# An antibody Fv against translation initiation factor IF-1

The target is translation initiation factor IF-1 from Candidatus Nasuia deltocephalinicola, a small protein that helps bacterial ribosomes begin protein synthesis. Its binding site combines a loop, the neighbouring strands and part of a helix.

Target sequence: MYNKSDIINKKKGLKTSEAKVIECLPGNIYKVLLKNNKNPITGYLSGNMVRNYIKLIKDDIVIVEFSLLDSNRCRIVFRK

Starting Fv: VH: QVQLQESGPGLVKPSETLSLTCTVSGFPVNSGSLHWVRQAPGKGLEWLGVILGGGKKHYNTPFTSRLTISVDTSKNQFSLKLSSVTAADTAVYYCARDLLGSFDHWGQGTLVTVSS VL: EIVLTQSPDFQSVTPKEKVTITCRASQSVGDDLHWYQQKPDQSPKLLIKHADDLQSGIPSRFSGSGSGTDFTLTINSLEAEDAATYYCQQAYELPVTFGQGTKLEIK

In silico complex, binder last:
């Protein structure tokens, strides 16, 4: 759903959120659970994190970025 | 494994409706964002519109009155209809999947010529 | 609408040389800037996603950099097969837009 609130968030920078890793999948892919959300979404490790050999484990707290075009997938950009 | 393939008539008469189908394999058609992009001969890429996994559609402004994107989950296909075509609509038409804003998979493209 | 302006429009290049192509956005797109290669009669091929992420299967001589409004695609040592047209693309906001293209030819 791409509406006025999504556009406003995009103009302030990419929409980000805190999430918890709940499952590790092959290919630097993870299932992550957003704050106040019961349904996990698929997170893809950013190229910068891959180049720095970042490996996540269950219960890691991460920062994820969203695309305007995709509500069920996100990019993982930082490990807290 | 992920594949997209455009199909449809290569010749369309002016004022008629251009109709194309993109057949998707390797993922469910309703699981991601699927786009139509075209390229007039010798010209750059022009984005036409998208259908999102939830069914929401967005069309590029010049096409809002003429363009319809639809999906058929039973056939794993999505479609383009562009009404009232003119010679300016002659182009190679691509279907593409985006992943987080980039187009990681494209169909081979199909040339549609609008001519009497 | 975000306009992407590429430079140069055209470049004739000797093999083994370093090639730099730029893309300037009319407003910030963060890192939502992607690069494609298109050879004649072929569909575009994703090279770089999110400014600097090399797509799987793309040779390491390709790299990308930048954020905000100014982005660069670099081919470190040009090979003959790299003769193609290159496009940048953003999806930071709708409509999705592409740069006008940069055509590379071999001298």
């Amino acid at each position: 759903m791409y509406n006025k609130s999504d556009i406003i968030n995009k103009k302030k920078g990419l929409k980000t959120s805190e999430a918890k890793v709940i499952e590790c999948l092959p290919g630097n892919i993870y299932k992550v659970l957003l704050k106040n959300n019961k349904n996990p979404i698929t997170g893809y490790l950013s190229g910068n994190m891959v180049r720095n050999y970042i490996k996540l484990i269950k219960d890691d707290i991460v920062i994820v970025e969203f695309s305007l075009l995709d509500s069920n997938r996100c990019r993982i950009v930082f490990r807290k | 494994q992920v594949q997209l393939q455009e199909s449809g008539p290569g010749l369309v008469k002016p004022s008629e409706t251009l109709s194309l189908t993109c057949t998707v394999s390797g993922f469910p058609v309703n699981s991601g964002s699927l786009h139509w992009v075209r390229q007039a001969p010798g010209k750059g890429l022009e984005w036409l519109g998208v259908i999102l996994g939830g069914g929401k559609k967005h069309y590029n402004t010049p096409f809002t009155s003429r363009l319809t994107i639809s999906v058929d989950t039973s056939k794993n296909q999505f479609s383009l209809k562009l009404s009232s075509v003119t010679a300016a609509d002659t182009a190679v038409y691509y279907c593409a999947r985006d992943l987080l804003g980039s187009f990681d998979h494209w169909g081979q493209g199909t040339l549609v010529t609008v001519s009497s | 609408e975000i306009v992407l302006t590429q430079s140069p429009d055209f470049q004739s290049v000797t093999p083994k040389e370093k090639v730099t192509i730029t893309c300037r956005a009319s407003q910030s797109v963060g890192d939502d800037l992607h690069w494609y290669q298109q050879k004649p009669d072929q569909s575009p091929k994703l090279l770089i996603k999110h400014a600097d992420d090399l797509q799987s299967g793309i040779p390491s001589r390709f790299s990308g950099s930048g954020s905000g409004t100014d982005f660069t695609l670099t081919i470190n040592s040009l090979e003959a097969e790299d003769a193609a047209t290159y496009y940048c693309q953003q999806a930071y906001e709708l409509p999705v837009t592409f740069g006008q293209g940069t055509k590379l030819e071999i001298k």

The target loop runs from Ser67 to Asn72 and exposes Leu68, Leu69 and Asp70. The strands contribute Tyr44, Glu65, Arg73, Cys74 and Arg75, and the helix contributes Gly47 and Arg51.

Binder residues are marked HC (heavy chain) or LC (light chain), and unmarked residues belong to the target. Numbering is sequential along each chain and follows no antibody scheme. All structures and binding effects here are computed predictions, and none has been measured.

## CDR-H3 beside the target loop

Q: HC Gly101, in CDR-H3, only grazes Ser67. What does HC Gly101→Leu do?

A: It is predicted to weaken binding greatly, so glycine stays. The variant has no reliable modelled placement on the target. There may be too little room for a side chain here, or CDR-H3 may need glycine's backbone flexibility.

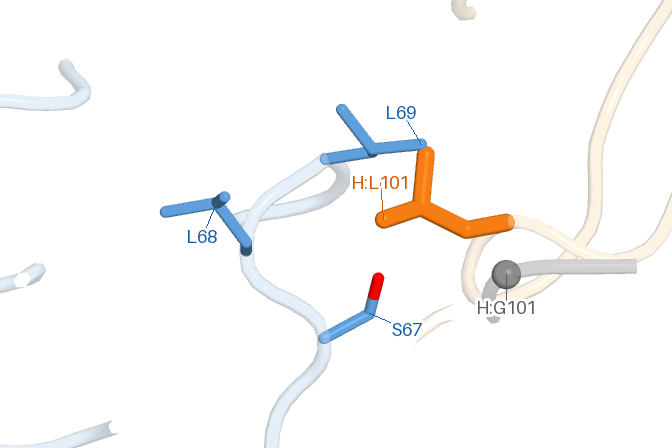
HC Gly101→Leu laid onto the earlier design's pose, with the old residue in gray, the new one in orange and target Ser67, Leu68 and Leu69 in blue. Only one of the repeated predictions is pictured each time, with dashes for its possible hydrogen bonds; the text follows the consensus of the predictions, so the two can differ.

## The light-chain contacts

Q: LC Asp53, in CDR-L2, rests against Gly47, hydrogen-bonds to its backbone and forms a salt bridge with Arg75. How does LC Asp53→Gln fare?

A: Predicted binding is much weaker, and the substitution is dropped. The complex is too uncertain to show new contacts. Glutamine is neutral and longer, so either lost charge or a poorer fit at Gly47 could be responsible.

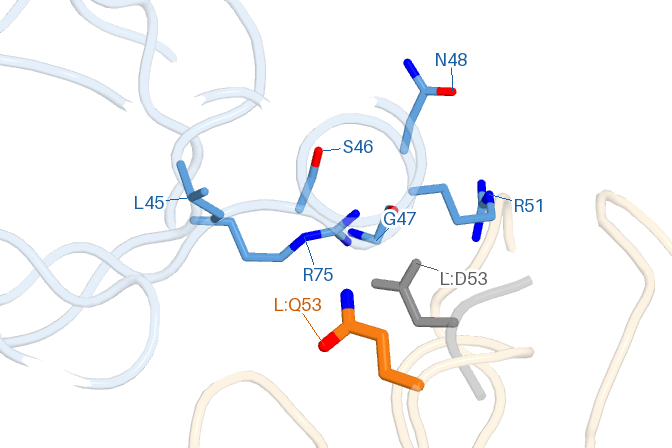
LC Asp53→Gln, shown with target Gly47, Arg51 and Arg75.

Q: LC Tyr92, in CDR-L3, reaches beyond the main site to hydrogen-bond with the Gly13 backbone and lie against Leu14. What follows from LC Tyr92→Glu?

A: This design is predicted to weaken binding, and tyrosine is retained. No dependable bound arrangement emerges. A charged glutamate is probably a poor replacement for an aromatic ring beside a leucine.

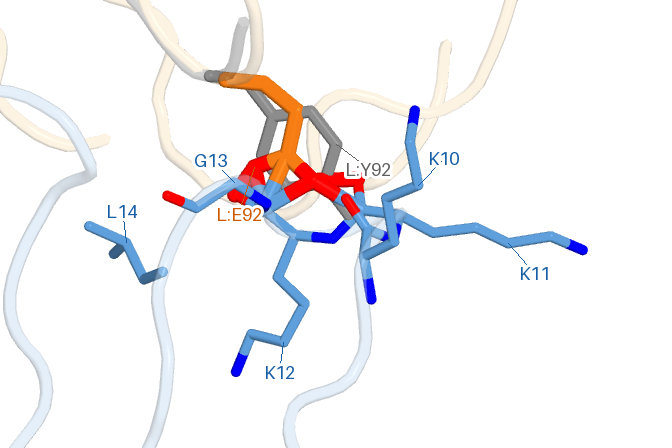
LC Tyr92→Glu beside the target segment from Lys10 to Leu14.

Q: LC Asp53→Asn keeps roughly the shape of the residue that meets Gly47 and Arg75, while removing its charge. What is the effect?

A: Binding is predicted to weaken sharply, leaving the starting Fv as the best design so far. The new contacts cannot be assigned. Since asparagine is about the size of aspartate, length alone is unlikely to explain the glutamine result. The carboxylate itself seems to matter.

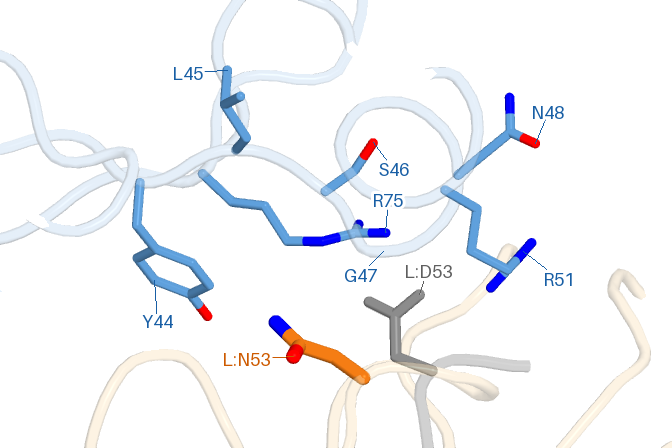
LC Asp53→Asn, with target Tyr44, Gly47, Arg51 and Arg75 among the residues drawn.

## The heavy chain around the target loop

Q: HC Gly53, in CDR-H2, has no lasting contact with the target. What happens with HC Gly53→Asp?

A: The substitution is predicted to strengthen binding and is carried forward. The aspartate hydrogen-bonds to Ser71. Elsewhere, HC His35 now meets Leu69, and the HC Asp98 backbone hydrogen-bonds to Arg73. A short polar side chain appears to bridge an unused gap and may help seat the neighbouring loops.

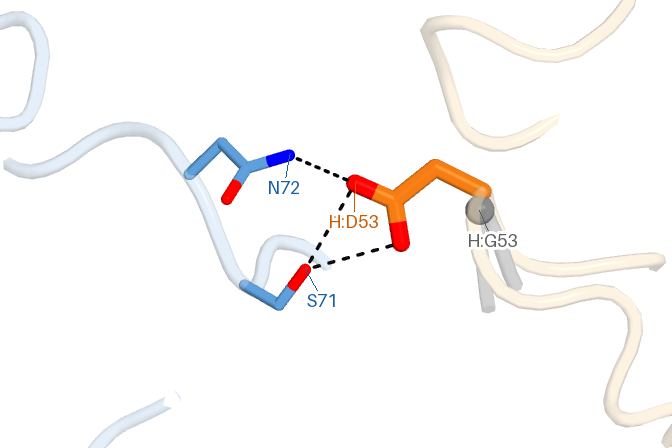
HC Gly53→Asp with target Ser71 and Asn72.

Q: HC Leu100, in CDR-H3, nestles among Tyr44, Ser67, Asp70, Arg73, Cys74 and Arg75, and its backbone hydrogen-bonds to Asp70. How does HC Leu100→Asn compare with the best design so far?

A: A large loss of binding is predicted, so leucine remains. The variant cannot be placed with confidence. Although several surrounding residues are charged, the tyrosine ring, cysteine and arginine stems offer nonpolar surface, which a polar amide probably suits poorly.

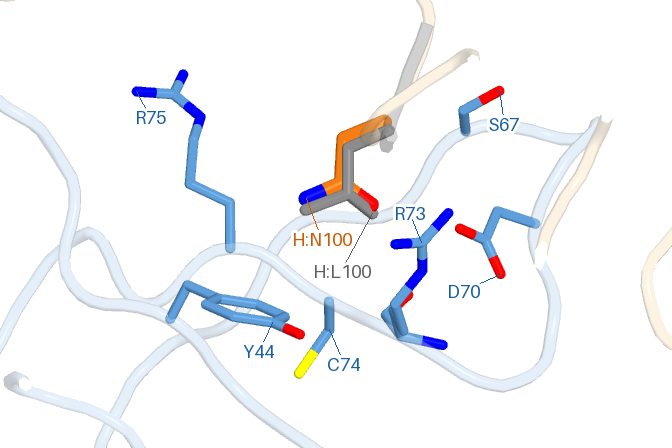
HC Leu100→Asn among target Tyr44, Ser67, Asp70, Arg73, Cys74 and Arg75.

Q: HC Gly101 now lightly brushes Ser67, Leu69 and Asp70. What does HC Gly101→Val do?

A: Valine is predicted to weaken binding severely and is not kept. As with leucine, the bound structure is uncertain. Even this smaller side chain seems to crowd the target loop or distort CDR-H3.

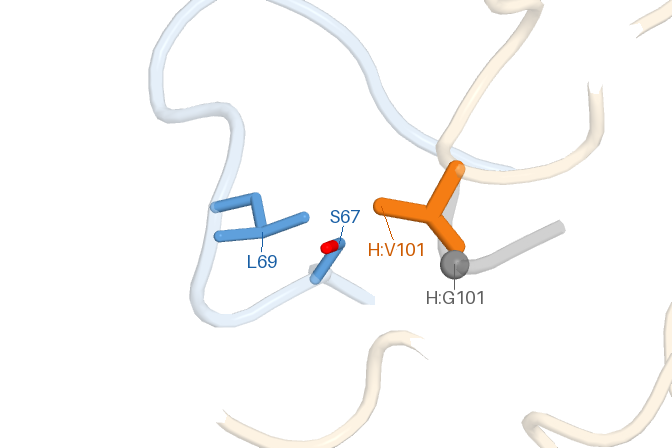
HC Gly101→Val next to target Ser67 and Leu69.

Q: HC Leu100→Phe puts an aromatic ring where leucine contacts Tyr44, Ser67, Asp70 and Arg73 through Arg75. What is the result?

A: Predicted binding falls steeply, and the best design so far is unchanged. There is no trustworthy pose to inspect. Taken with asparagine, the result suggests that this pocket needs both nonpolar character and the size and shape of leucine.

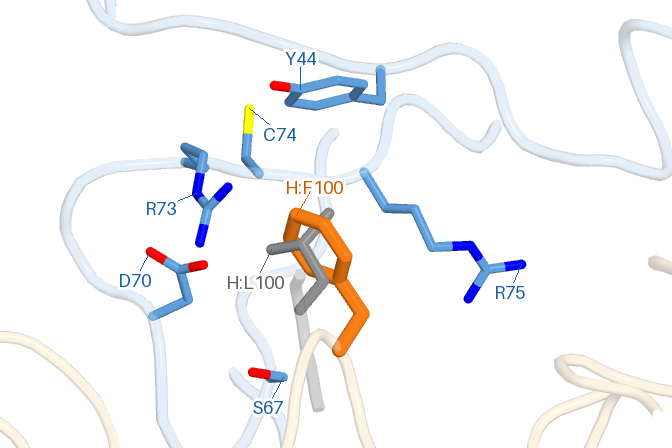
HC Leu100→Phe among target Tyr44, Ser67, Asp70, Arg73, Cys74 and Arg75.

Q: HC Ser33, in CDR-H1, hydrogen-bonds to the backbone of Leu69. How does HC Ser33→Leu fare?

A: It is predicted to weaken binding, so serine stays. The leucine lies against Leu69 and Asp70, and LC Leu94 gains contact with Leu69 while HC His35 loses it. Like-charge approaches between HC Arg97 and Arg73 and between HC Asp98 and Asp70 also disappear. The added packing and reduced repulsion apparently do not repay the lost hydrogen bond and histidine contact.

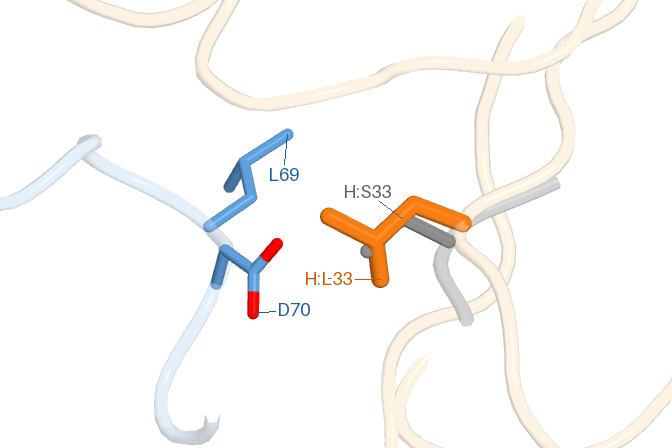
HC Ser33→Leu with target Leu69 and Asp70.

## The light chain at the helix and loop

Q: In the best design so far, LC Asp53 touches Gly47 and hydrogen-bonds to its backbone, but shows no salt bridge to Arg75. What does LC Asp53→Thr do?

A: Much weaker binding is predicted, and aspartate is retained. The modelled complex is again unreliable. The salt bridge alone is therefore unlikely to explain this position. All the replacements remove a carboxylate that may both accept the Gly47 hydrogen bond well and complement the nearby arginines.

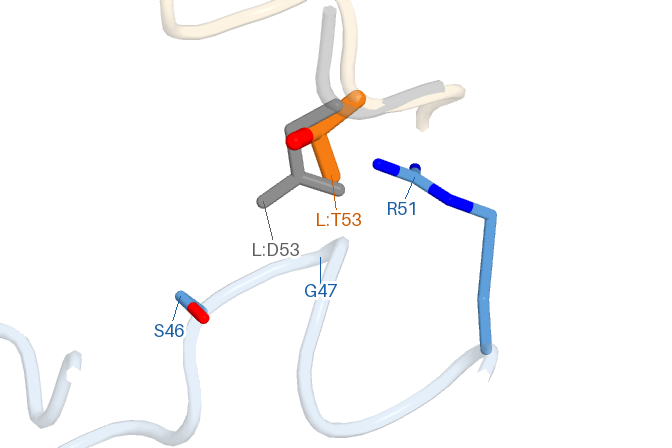
LC Asp53→Thr beside target Ser46, Gly47 and Arg51.

Q: LC Leu94, in CDR-L3, leans on Leu68. What comes of LC Leu94→Phe?

A: Predicted binding is about the same, and the substitution is not adopted. Phenylalanine reaches both Leu68 and Leu69, and LC Ala91 also meets Leu69. These extra contacts bring no clear benefit, for reasons the structure does not reveal.

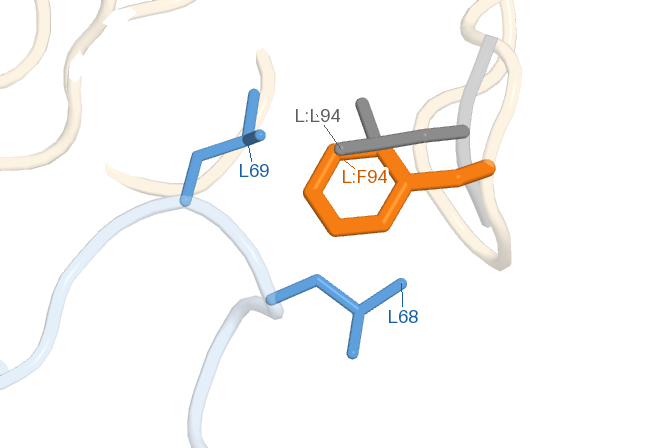
LC Leu94→Phe with target Leu68 and Leu69.

## Around Arg73, Arg75 and Asp70

Q: HC Gly32, in CDR-H1, makes no consistent contact with the target. What is the effect of HC Gly32→Tyr?

A: Binding is predicted to strengthen, and this becomes the best design so far. The tyrosine lies against Arg73, and backbone hydrogen bonds form from HC Ser31 to Arg73 and from HC Gly101 to Ser67. HC Arg97 no longer sits close to the like-charged Arg73.

In exchange, HC His35 leaves Leu69, HC Asp98 loses its backbone bond to Arg73, and HC Asp53 comes near Asp70. Aromatic rings pair well with arginine, which plausibly drives the gain, though the surrounding rearrangement may contribute.

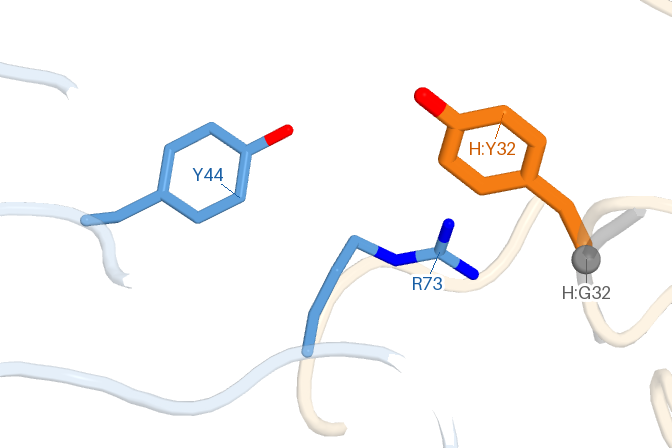
HC Gly32→Tyr with target Tyr44 and Arg73.

Q: LC His50, in CDR-L2, rests against Arg75. How does LC His50→Tyr compare?

A: The design leaves predicted binding essentially unchanged, so histidine stays. Tyrosine contacts the same arginine, suggesting that either ring can fill this role.

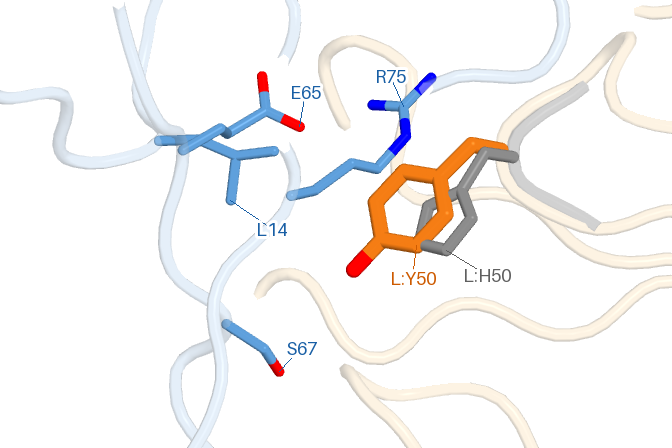
LC His50→Tyr with target Leu14, Glu65, Ser67 and Arg75.

Q: HC Asp53 now hydrogen-bonds to Ser71 and Asn72, forms a salt bridge with Arg73 and lies near the like-charged Asp70. What does HC Asp53→Glu do?

A: No appreciable change in binding is predicted, and aspartate is kept. Glutamate preserves the salt bridge, the Asn72 hydrogen bond and the proximity to Asp70. It gives up the Ser71 bond but adds packing against Asn72, apparently an even trade.

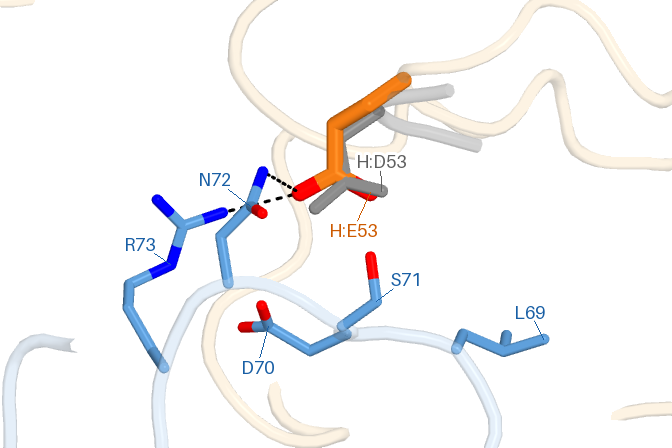
HC Asp53→Glu beside the target segment from Leu69 to Arg73.

Q: HC Asp98, in CDR-H3, contacts Leu69 and sits close to Asp70. What happens with HC Asp98→Ser?

A: This substitution is predicted to strengthen binding and is kept. Serine only skims Leu69 and Asp70, while HC His35 regains Leu69 and HC Leu100 regains Arg75. The hydrogen bonds from HC Asp53 to Asn72 and from HC Gly101 to Ser67 are lost, as is the contact of HC Leu100 with Ser67. Relief of repulsion between the aspartates is the likeliest explanation.

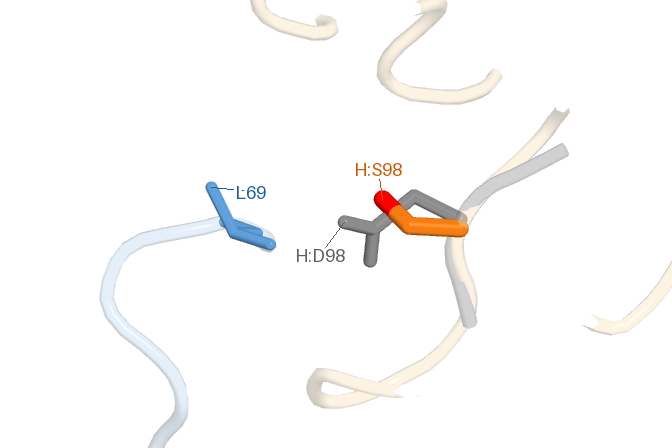
HC Asp98→Ser with target Leu69.

## The whole interface

The best design overall carries HC Gly32→Tyr/Gly53→Asp/Asp98→Ser, with the light chain unchanged. It is predicted to bind far more strongly than the starting Fv, and its interface is modelled with confidence.

Final Fv: VH: QVQLQESGPGLVKPSETLSLTCTVSGFPVNSYSLHWVRQAPGKGLEWLGVILDGGKKHYNTPFTSRLTISVDTSKNQFSLKLSSVTAADTAVYYCARSLLGSFDHWGQGTLVTVSS VL: EIVLTQSPDFQSVTPKEKVTITCRASQSVGDDLHWYQQKPDQSPKLLIKHADDLQSGIPSRFSGSGSGTDFTLTINSLEAEDAATYYCQQAYELPVTFGQGTKLEIK

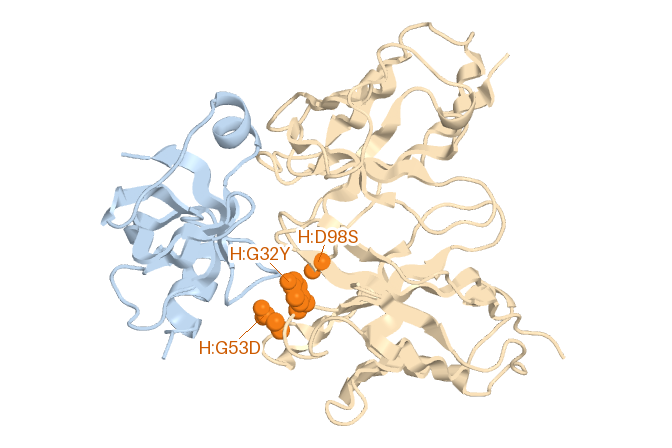
The final complex, with the target in pale blue, the binder in pale orange and the side chains of HC Gly32→Tyr/Gly53→Asp/Asp98→Ser as orange spheres.

The predictions favor a binder that seats HC Leu100 between Tyr44, Asp70 and the Arg73 to Arg75 strand, with glycine beside it at HC 101. Around the target loop they favor polar side chains: HC Ser33 for the Leu69 backbone, aspartate or glutamate at HC 53 for Ser71 or Asn72, and a small neutral serine at HC 98. HC Tyr32 supplies an aromatic partner for Arg73.

On the light chain, they favor aspartate at LC 53 against Gly47, a ring at LC 50 against Arg75, and leucine or phenylalanine at LC 94 against Leu68. Tyrosine is preferred to glutamate at LC 92, although its starting contacts are not evident in the final complex. HC Leu52 on Leu69, HC Leu99 on Tyr44, and the salt bridges from LC Asp31 to Arg75 and LC Asp52 to Arg51 also form part of the interface, but no substitution tests them.

The changes to avoid, according to the predictions, are added bulk at HC 101, a polar amide or large ring at HC 100, a nonpolar replacement for HC Ser33, loss of the carboxylate at LC 53, and a negative charge at HC 98 beside Asp70.